# Nanobody mutations against spore coat protein

Target, spore coat protein: MRRKQFPDRTDWLSFFETWPDEGFERDMPIEYQDLTFRFENEEERFVVTMSLGVQEFSLKAIRKKDASVLGVYAFKTVRHVEIKKDRQHQKELLILLDGVERFVITIEITFLPSFCIMVKEHFSGE

Starting nanobody, numbered sequentially: EVKLVESGGGLVQPGGSLRLSCAASGRISSILVTGWYRQTPGKQRDLVAGITSSGETDYGDSVKGRFTISRDNTKNTVYLQMNSLKPEDTAVYYCAAHTLGLRSGGKYTYWGQGTQVTVSS

Modelled complex:
């Protein structure tokens, strides 16, 4: 049984607990939409932009205390996105990117309880 | 940018051993995979062995069981231990670092200059 390639509209609304900047088309697959979500935790504010049909996902993380930019990240060749945790106190994503040859890249992003981003690489297996 | 310096190549008899070293400098935190490739004249470079930043390894079929890739994080150096060498292992061996630019999303591979390994009686 295969997992869906991208979280759907309901999944993203549940995960981010907010609407994107622009409308969210009910009858259009998620990958045909360009979406920007703005949300925060106790310490950080986030801007997440996704254009999954062209395999792009980006993130800007800002520290609320002084508005400093903690990081600006762009991910291309996004093959798959999975919501790992969607709980009151835990929100985590896994993003799978194409690697080189027999390698793939995973990006693990934690938004709750606090911002963490981990970049790892794996052999795609045989 | 990442710079790679290979060492350890040379001439060895069949059945012998060599250990290649690949020392990395520069923006080494961007390296996701370090690999050893080899190339014989007139052929494309083939992956011999790779090691991820987390320590996962992979090997080409022709070298499994004979070659071992490892990493010493204190020296930022990746090694290829080559045992039971055969004449068919004769090639220029290249170290490569596969990187990801987190801001741009761009992927880039840095190459060493290569080191000759010759297995001959």
């Amino acid at each position: 049984m295969r997992r869906k390639q991208f979280p759907d509209r309901t999944d993203w609304l549940s995960f981010f607990e907010t609407w994107p900047d622009e409308g969210f088309e009910r009858d259009m697959p998620i990958e045909y939409q360009d979406l920007t979500f703005r949300f925060e935790n106790e310490e950080e504010r986030f801007v997440v932009t996704m254009s999954l049909g062209v395999q792009e996902f980006s993130l800007k993380a800002i520290r609320k205390k002084d508005a400093s930019v903690l990081g600006v990240y762009a991910f291309k060749t996004v093959r798959h996105v999975e919501i790992k945790k969607d709980r009151q106190h835990q929100k985590e994503l896994l993003i799978l990117l194409d690697g080189v040859e027999r390698f793939v890249i995973t990006i693990e992003i934690t938004f709750l309880p606090s911002f963490c981003i981990m970049v790892k690489e794996h052999f795609s297996g045989e | 940018e990442v710079k790679l310096v290979e060492s350890g190549g040379g001439l060895v008899q069949p059945g012998g051993s060599l250990r290649l070293s690949c020392a990395a400098s520069g923006r080494i935190s961007s390296i996701l995979v370090t690999g050893w490739y080899r190339q014989t004249p007139g052929k494309q470079r083939d992956l011999v062995a790779g090691i991820t930043s987390s320590g996962e390894t992979d090997y080409g079929d022709s070298v499994k069981g004979r070659f071992t890739i490892s990493r010493d994080n204190t020296k930022n150096t990746v090694y290829l231990q080559m045992n039971s060498l055969k004449p068919e292992d004769t090639a220029v061996y290249y170290c490569a670092a596969h990187t990801l630019g987190l801001r741009s999303g761009g992927k880039y591979t840095y190459w060493g200059q290569g080191t000759q390994v010759t297995v001959s009686s």

All structures and binding changes here are computed, not measured.

## Leu100 to Asp, Ser104 to Arg

Aspartate in place of Leu100 and arginine in place of Ser104, both in the nanobody's CDR3, are predicted to diminish binding greatly. Leu100 rests against target Ile105, while Ser104 only grazes the target. The mutant cannot be placed reliably, possibly because a charge suits that hydrophobic spot poorly. The starting design remains the reference.

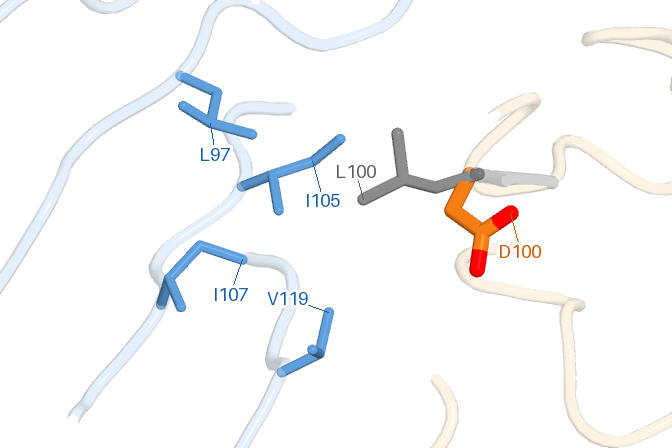
Aspartate (orange) in place of Leu100 (gray), overlaid on the reference pose near target Ile105 and Val119 (blue). Each close-up shows one of several predicted models, with close polar atoms joined by dashes; the text counts only contacts that most of the models share.

## Thr52 to Ser, Ser54 to Asp

With serine in place of Thr52 and aspartate in place of Ser54, this CDR2 mutant ranks lower. Asp54 gains a salt bridge to target Lys120, but Ser52 loses threonine's packing against target Glu121 and Phe123. A hydrogen bond between the binder's Tyr59 backbone and target Arg102 also disappears. The losses seem to outweigh the new charge pair.

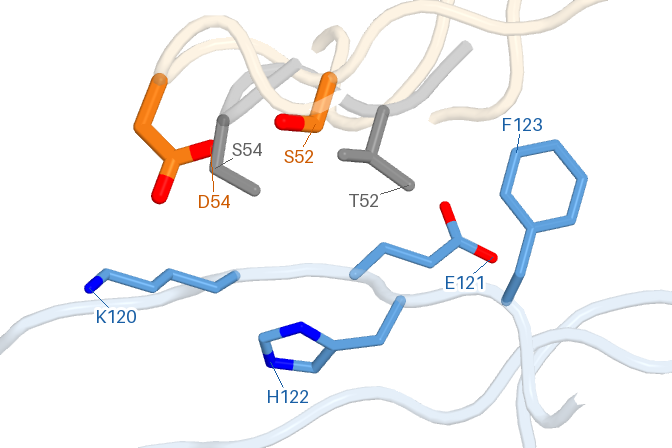
Serine in place of Thr52 and aspartate in place of Ser54, near target Lys120, Glu121 and Phe123.

## Ser53 to His, Ser54 to Tyr

Histidine in place of Ser53 and tyrosine in place of Ser54 are predicted to weaken binding. In the reference, Ser53 hydrogen-bonds to target Glu121 through both backbone and side chain. The mutant's placement is uncertain, but two rings may crowd this part of CDR2.

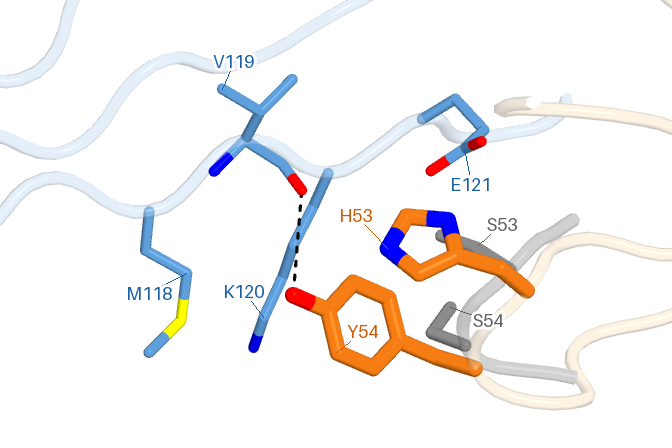
Histidine in place of Ser53 and tyrosine in place of Ser54, near target Lys120 and Glu121.

## Leu32 to Tyr, Thr57 to His

Tyrosine in place of Leu32 in CDR1 and histidine in place of Thr57 in CDR2 are predicted to boost binding. Tyr32 keeps leucine's contacts with target Ile105 and Glu121, trades target Val119 for Gly99, and hydrogen-bonds to the target's Val100 backbone. A ring tipped with a hydroxyl plausibly suits this hydrophobic patch edged by exposed backbone. His57, like threonine, only skims the target.

Elsewhere, binder Val33 gains contact with target Val100, while binder Glu56 loses its packing against target Phe123 and binder Tyr59 its bond to target Arg102. Tyr32 is the likelier contributor, though it is not tested alone. Both mutations enter the reference.

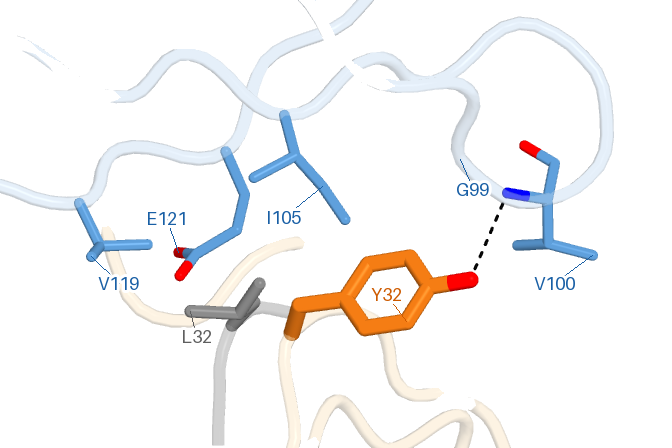
Tyrosine in place of Leu32, near target Gly99, Val100 and Ile105.

## Val33 to Leu, Gly50 to Met

With leucine in place of Val33 and methionine in place of Gly50, predicted binding is sharply reduced. Val33 in CDR1 sits against target Val100 and Phe103, and Gly50 in CDR2 brushes that same phenylalanine. No dependable complex emerges, perhaps because there is little room for longer side chains.

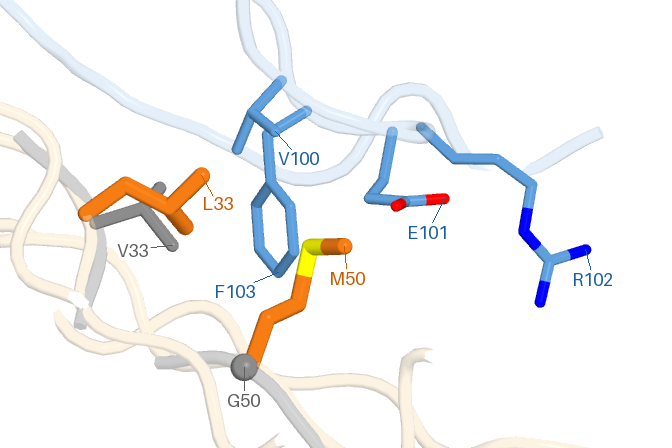
Leucine in place of Val33 and methionine in place of Gly50, overlaid on the reference pose near target Val100 and Phe103.

## Tyr32 to Trp, Gly105 to Trp

Tryptophan in place of both Tyr32 and Gly105 is predicted to be very harmful. Tryptophan lacks the hydroxyl that probably links Tyr32 to the target backbone, and it adds much bulk where CDR3's Gly105 lies beside target Ala74 and Lys76. Either change could explain the poorly defined binding mode.

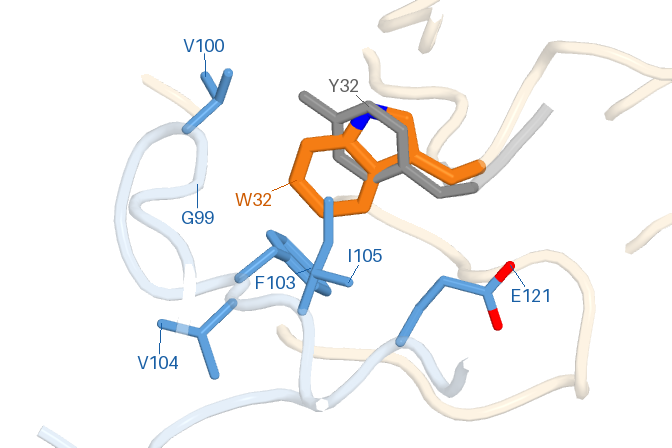
Tryptophan in place of Tyr32, near target Val100, Ile105 and Glu121.

## Tyr32 to Leu, Asp58 to Phe

The mutant with leucine in place of Tyr32 and phenylalanine in place of Asp58 ranks far lower. In the reference, CDR2's Asp58 forms a salt bridge with target Arg102 and lies against target Phe103 and Phe123. The new contacts are unresolved, but losing both that charge and the tyrosine hydroxyl may be costly.

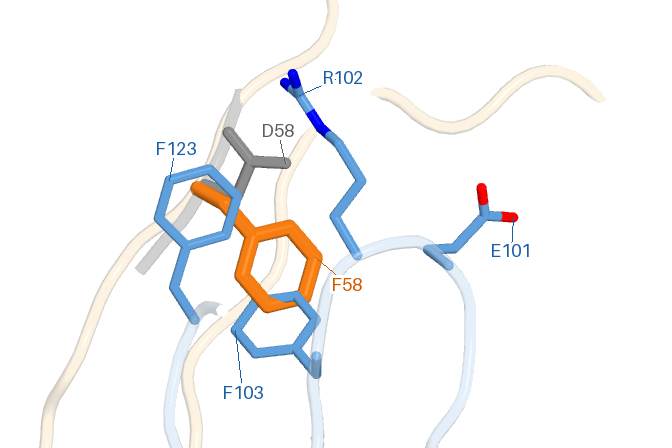
Phenylalanine in place of Asp58, overlaid on the reference pose near target Arg102, Phe103 and Phe123.

## Thr52 to Asp, Asp58 to Phe

Aspartate in place of Thr52 and phenylalanine in place of Asp58 are predicted to weaken binding severely. Thr52 touches target Phe103 and Glu121, so an acid there could be repelled by the glutamate. Target Arg102 again loses its salt-bridge partner, and the model finds no convincing arrangement.

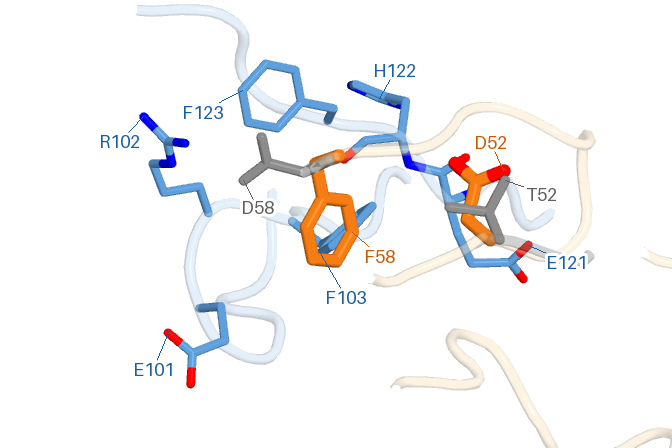
Aspartate in place of Thr52 and phenylalanine in place of Asp58, overlaid on the reference pose near target Arg102 and Glu121.

## Leu102 to Pro, Gly105 to Ser

Proline in place of Leu102 and serine in place of Gly105 leave predicted binding much reduced. Leu102 in CDR3 contacts target Val119 and shares a backbone hydrogen bond with target Ala74. Proline has no amide hydrogen and restricts the backbone, so it may disrupt this pairing, although the mutant's geometry is uncertain.

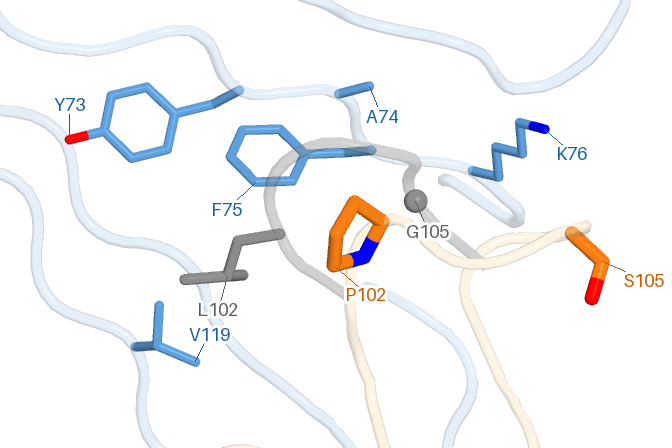
Proline in place of Leu102 and serine in place of Gly105, overlaid on the reference pose near target Ala74 and Val119.

## Glu56 to Met, Ser104 to Leu

Methionine in place of Glu56 and leucine in place of Ser104 are predicted to be strongly harmful. Glu56 in CDR2 leans on target His122 and hydrogen-bonds to the target's Phe123 backbone. Methionine is unlikely to keep that bond, but without a trustworthy complex the leucine cannot be ruled out.

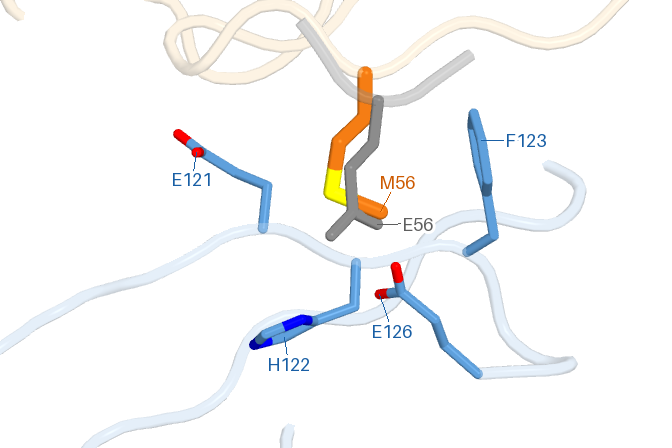
Methionine in place of Glu56, near target His122 and Phe123.

## Val33 to Ser, Ser104 to Ala

With serine in place of Val33 and alanine in place of Ser104, the mutant ranks much lower. Its position on the target is unclear. Since Ser104 makes little contact, the likelier cause is that a small polar residue at 33 covers target Val100 and Phe103 poorly.

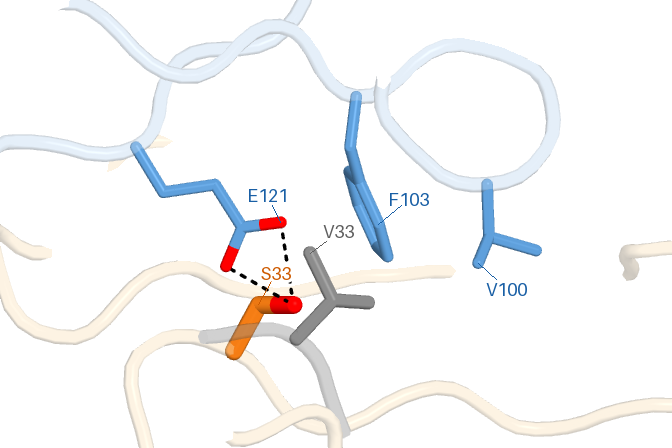
Serine in place of Val33, near target Val100 and Phe103.

## Tyr32 to Leu, Glu56 to Asp

Leucine in place of Tyr32 and aspartate in place of Glu56 are predicted to diminish binding sharply. Leu32 regains target Val119 but gives up target Gly99 and the bond to target Val100. Asp56 keeps its charge yet loses the packing against target His122 and the bond to target Phe123, apparently for lack of reach. This suggests that hydrogen bonds to the target backbone matter.

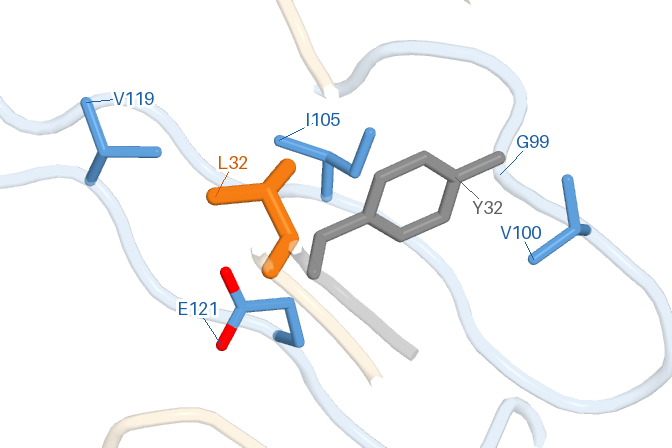
Leucine in place of Tyr32, near target Val100, Ile105 and Val119.

## Asp58 to Arg, Lys107 to Val

Arginine in place of Asp58 and valine in place of Lys107 greatly reduce predicted binding. The first puts a positive charge where target Arg102 had an acidic partner. The second removes the CDR3 lysine that hydrogen-bonds to target Thr77 and the target's Asp98 backbone. Both could contribute, though the mutant cannot be reliably positioned.

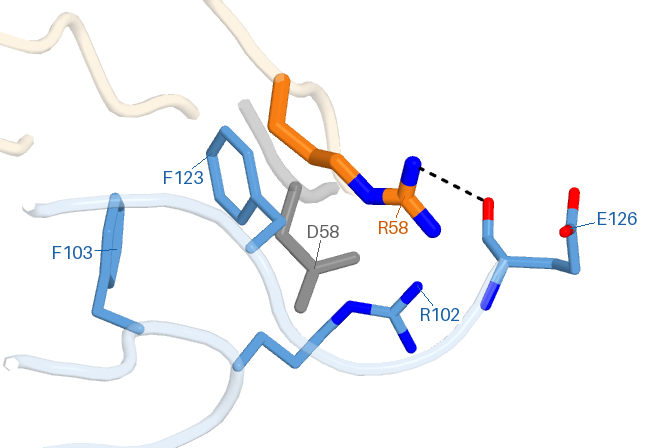
Arginine in place of Asp58, near target Arg102 and Phe123.

## Glu56 to Lys, Asp58 to Ala

Lysine in place of Glu56 and alanine in place of Asp58 are predicted to be harmful. Lys56 only brushes the target, without glutamate's hydrogen bond. Ala58 still meets target Phe103 and Phe123 but cannot pair with target Arg102, so packing alone appears not to make up for the two acids.

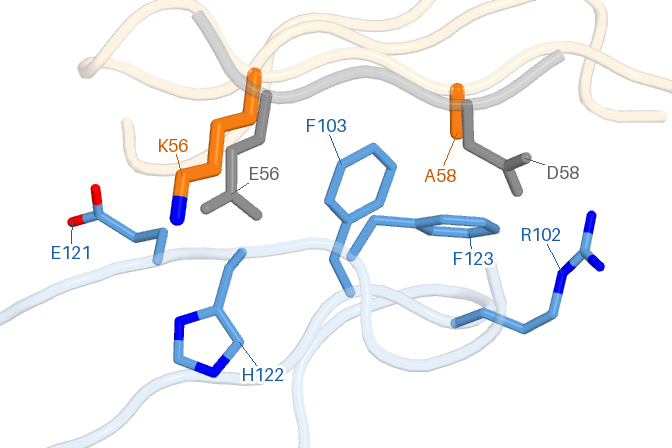
Lysine in place of Glu56 and alanine in place of Asp58, near target Arg102, His122 and Phe123.

## Ser104 to Thr, Gly106 to Asp

Threonine in place of Ser104 and aspartate in place of Gly106, both in CDR3, are predicted to strengthen binding. Thr104 grazes target Ala74 and Lys76 much as serine does. Gly106 has no consistent contact, whereas Asp106 forms a salt bridge with target Lys76, the probable source of the gain. This mutant becomes the reference.

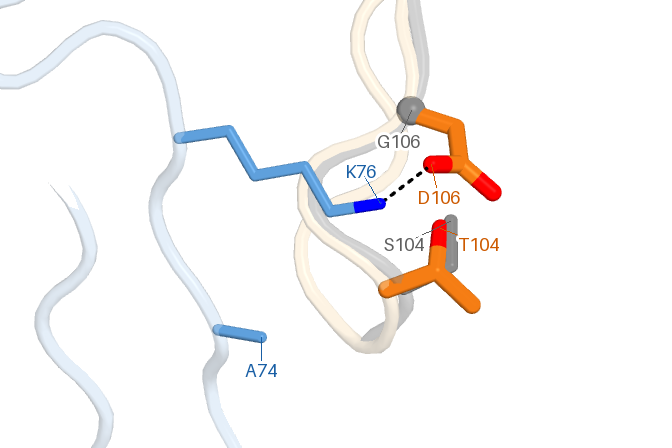
Threonine in place of Ser104 and aspartate in place of Gly106, near target Ala74 and Lys76.

## Gly50 to Trp, Gly105 to Ile

With tryptophan in place of Gly50 and isoleucine in place of Gly105, the mutant ranks far below the reference. Gly50 lies by target Phe103, and Gly105 in the current reference shares a backbone hydrogen bond with target Ala74. No clear binding mode emerges, and bulk may obstruct either close approach.

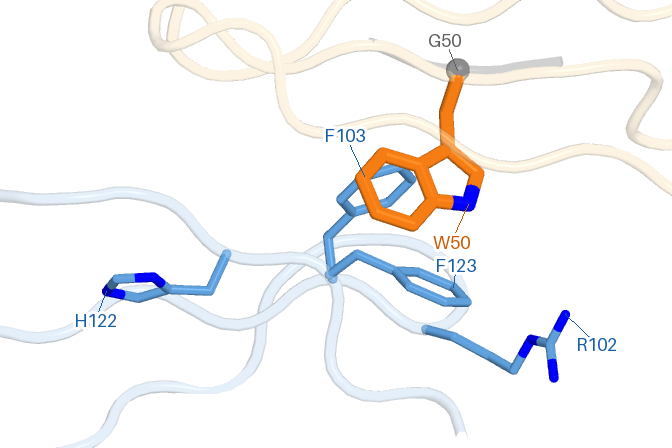
Tryptophan in place of Gly50, overlaid on the reference pose near target Phe103 and Phe123.

## The design with Tyr32, His57, Thr104 and Asp106

The best design carries these four mutations and ranks far higher than the starting nanobody, with a confidently predicted interface.

Its sequence: EVKLVESGGGLVQPGGSLRLSCAASGRISSIYVTGWYRQTPGKQRDLVAGITSSGEHDYGDSVKGRFTISRDNTKNTVYLQMNSLKPEDTAVYYCAAHTLGLRTGDKYTYWGQGTQVTVSS

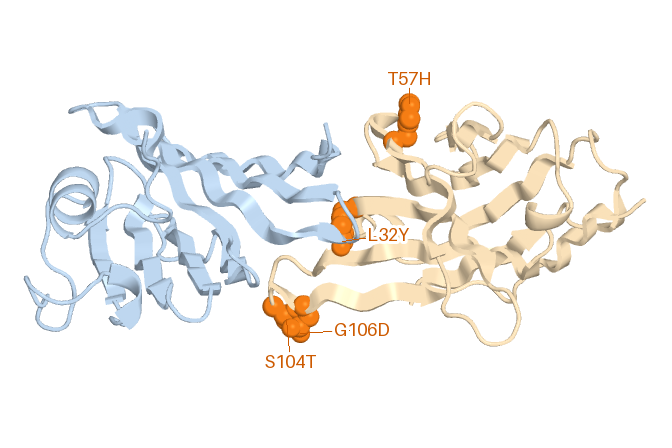
The whole complex, with the target pale blue, the binder pale orange and the mutated side chains as orange spheres.

## What this target wants from a binder

The predictions favor close packing on the target's hydrophobic strand residues: binder Tyr32 and Leu100 on target Ile105, binder Val33 and Thr52 on target Phe103, and binder Leu102 on target Val119.

Around these, they favor hydrogen bonds to the target backbone from the binder's Tyr32, long Glu56 and Lys107, and from its main chain at 102 and 105. They also favor a small polar Ser53 facing target Glu121, and acids at binder positions 58 and 106 opposite target Arg102 and Lys76.

Because mutations come in pairs, single-position preferences are inferences. In the binder, the predictions argue against bulk at Gly50, Ser53 or Gly105, resizing Val33, acids at 52 or 100, proline at 102, shortening Glu56, and removing the negative charge at 56 or 58.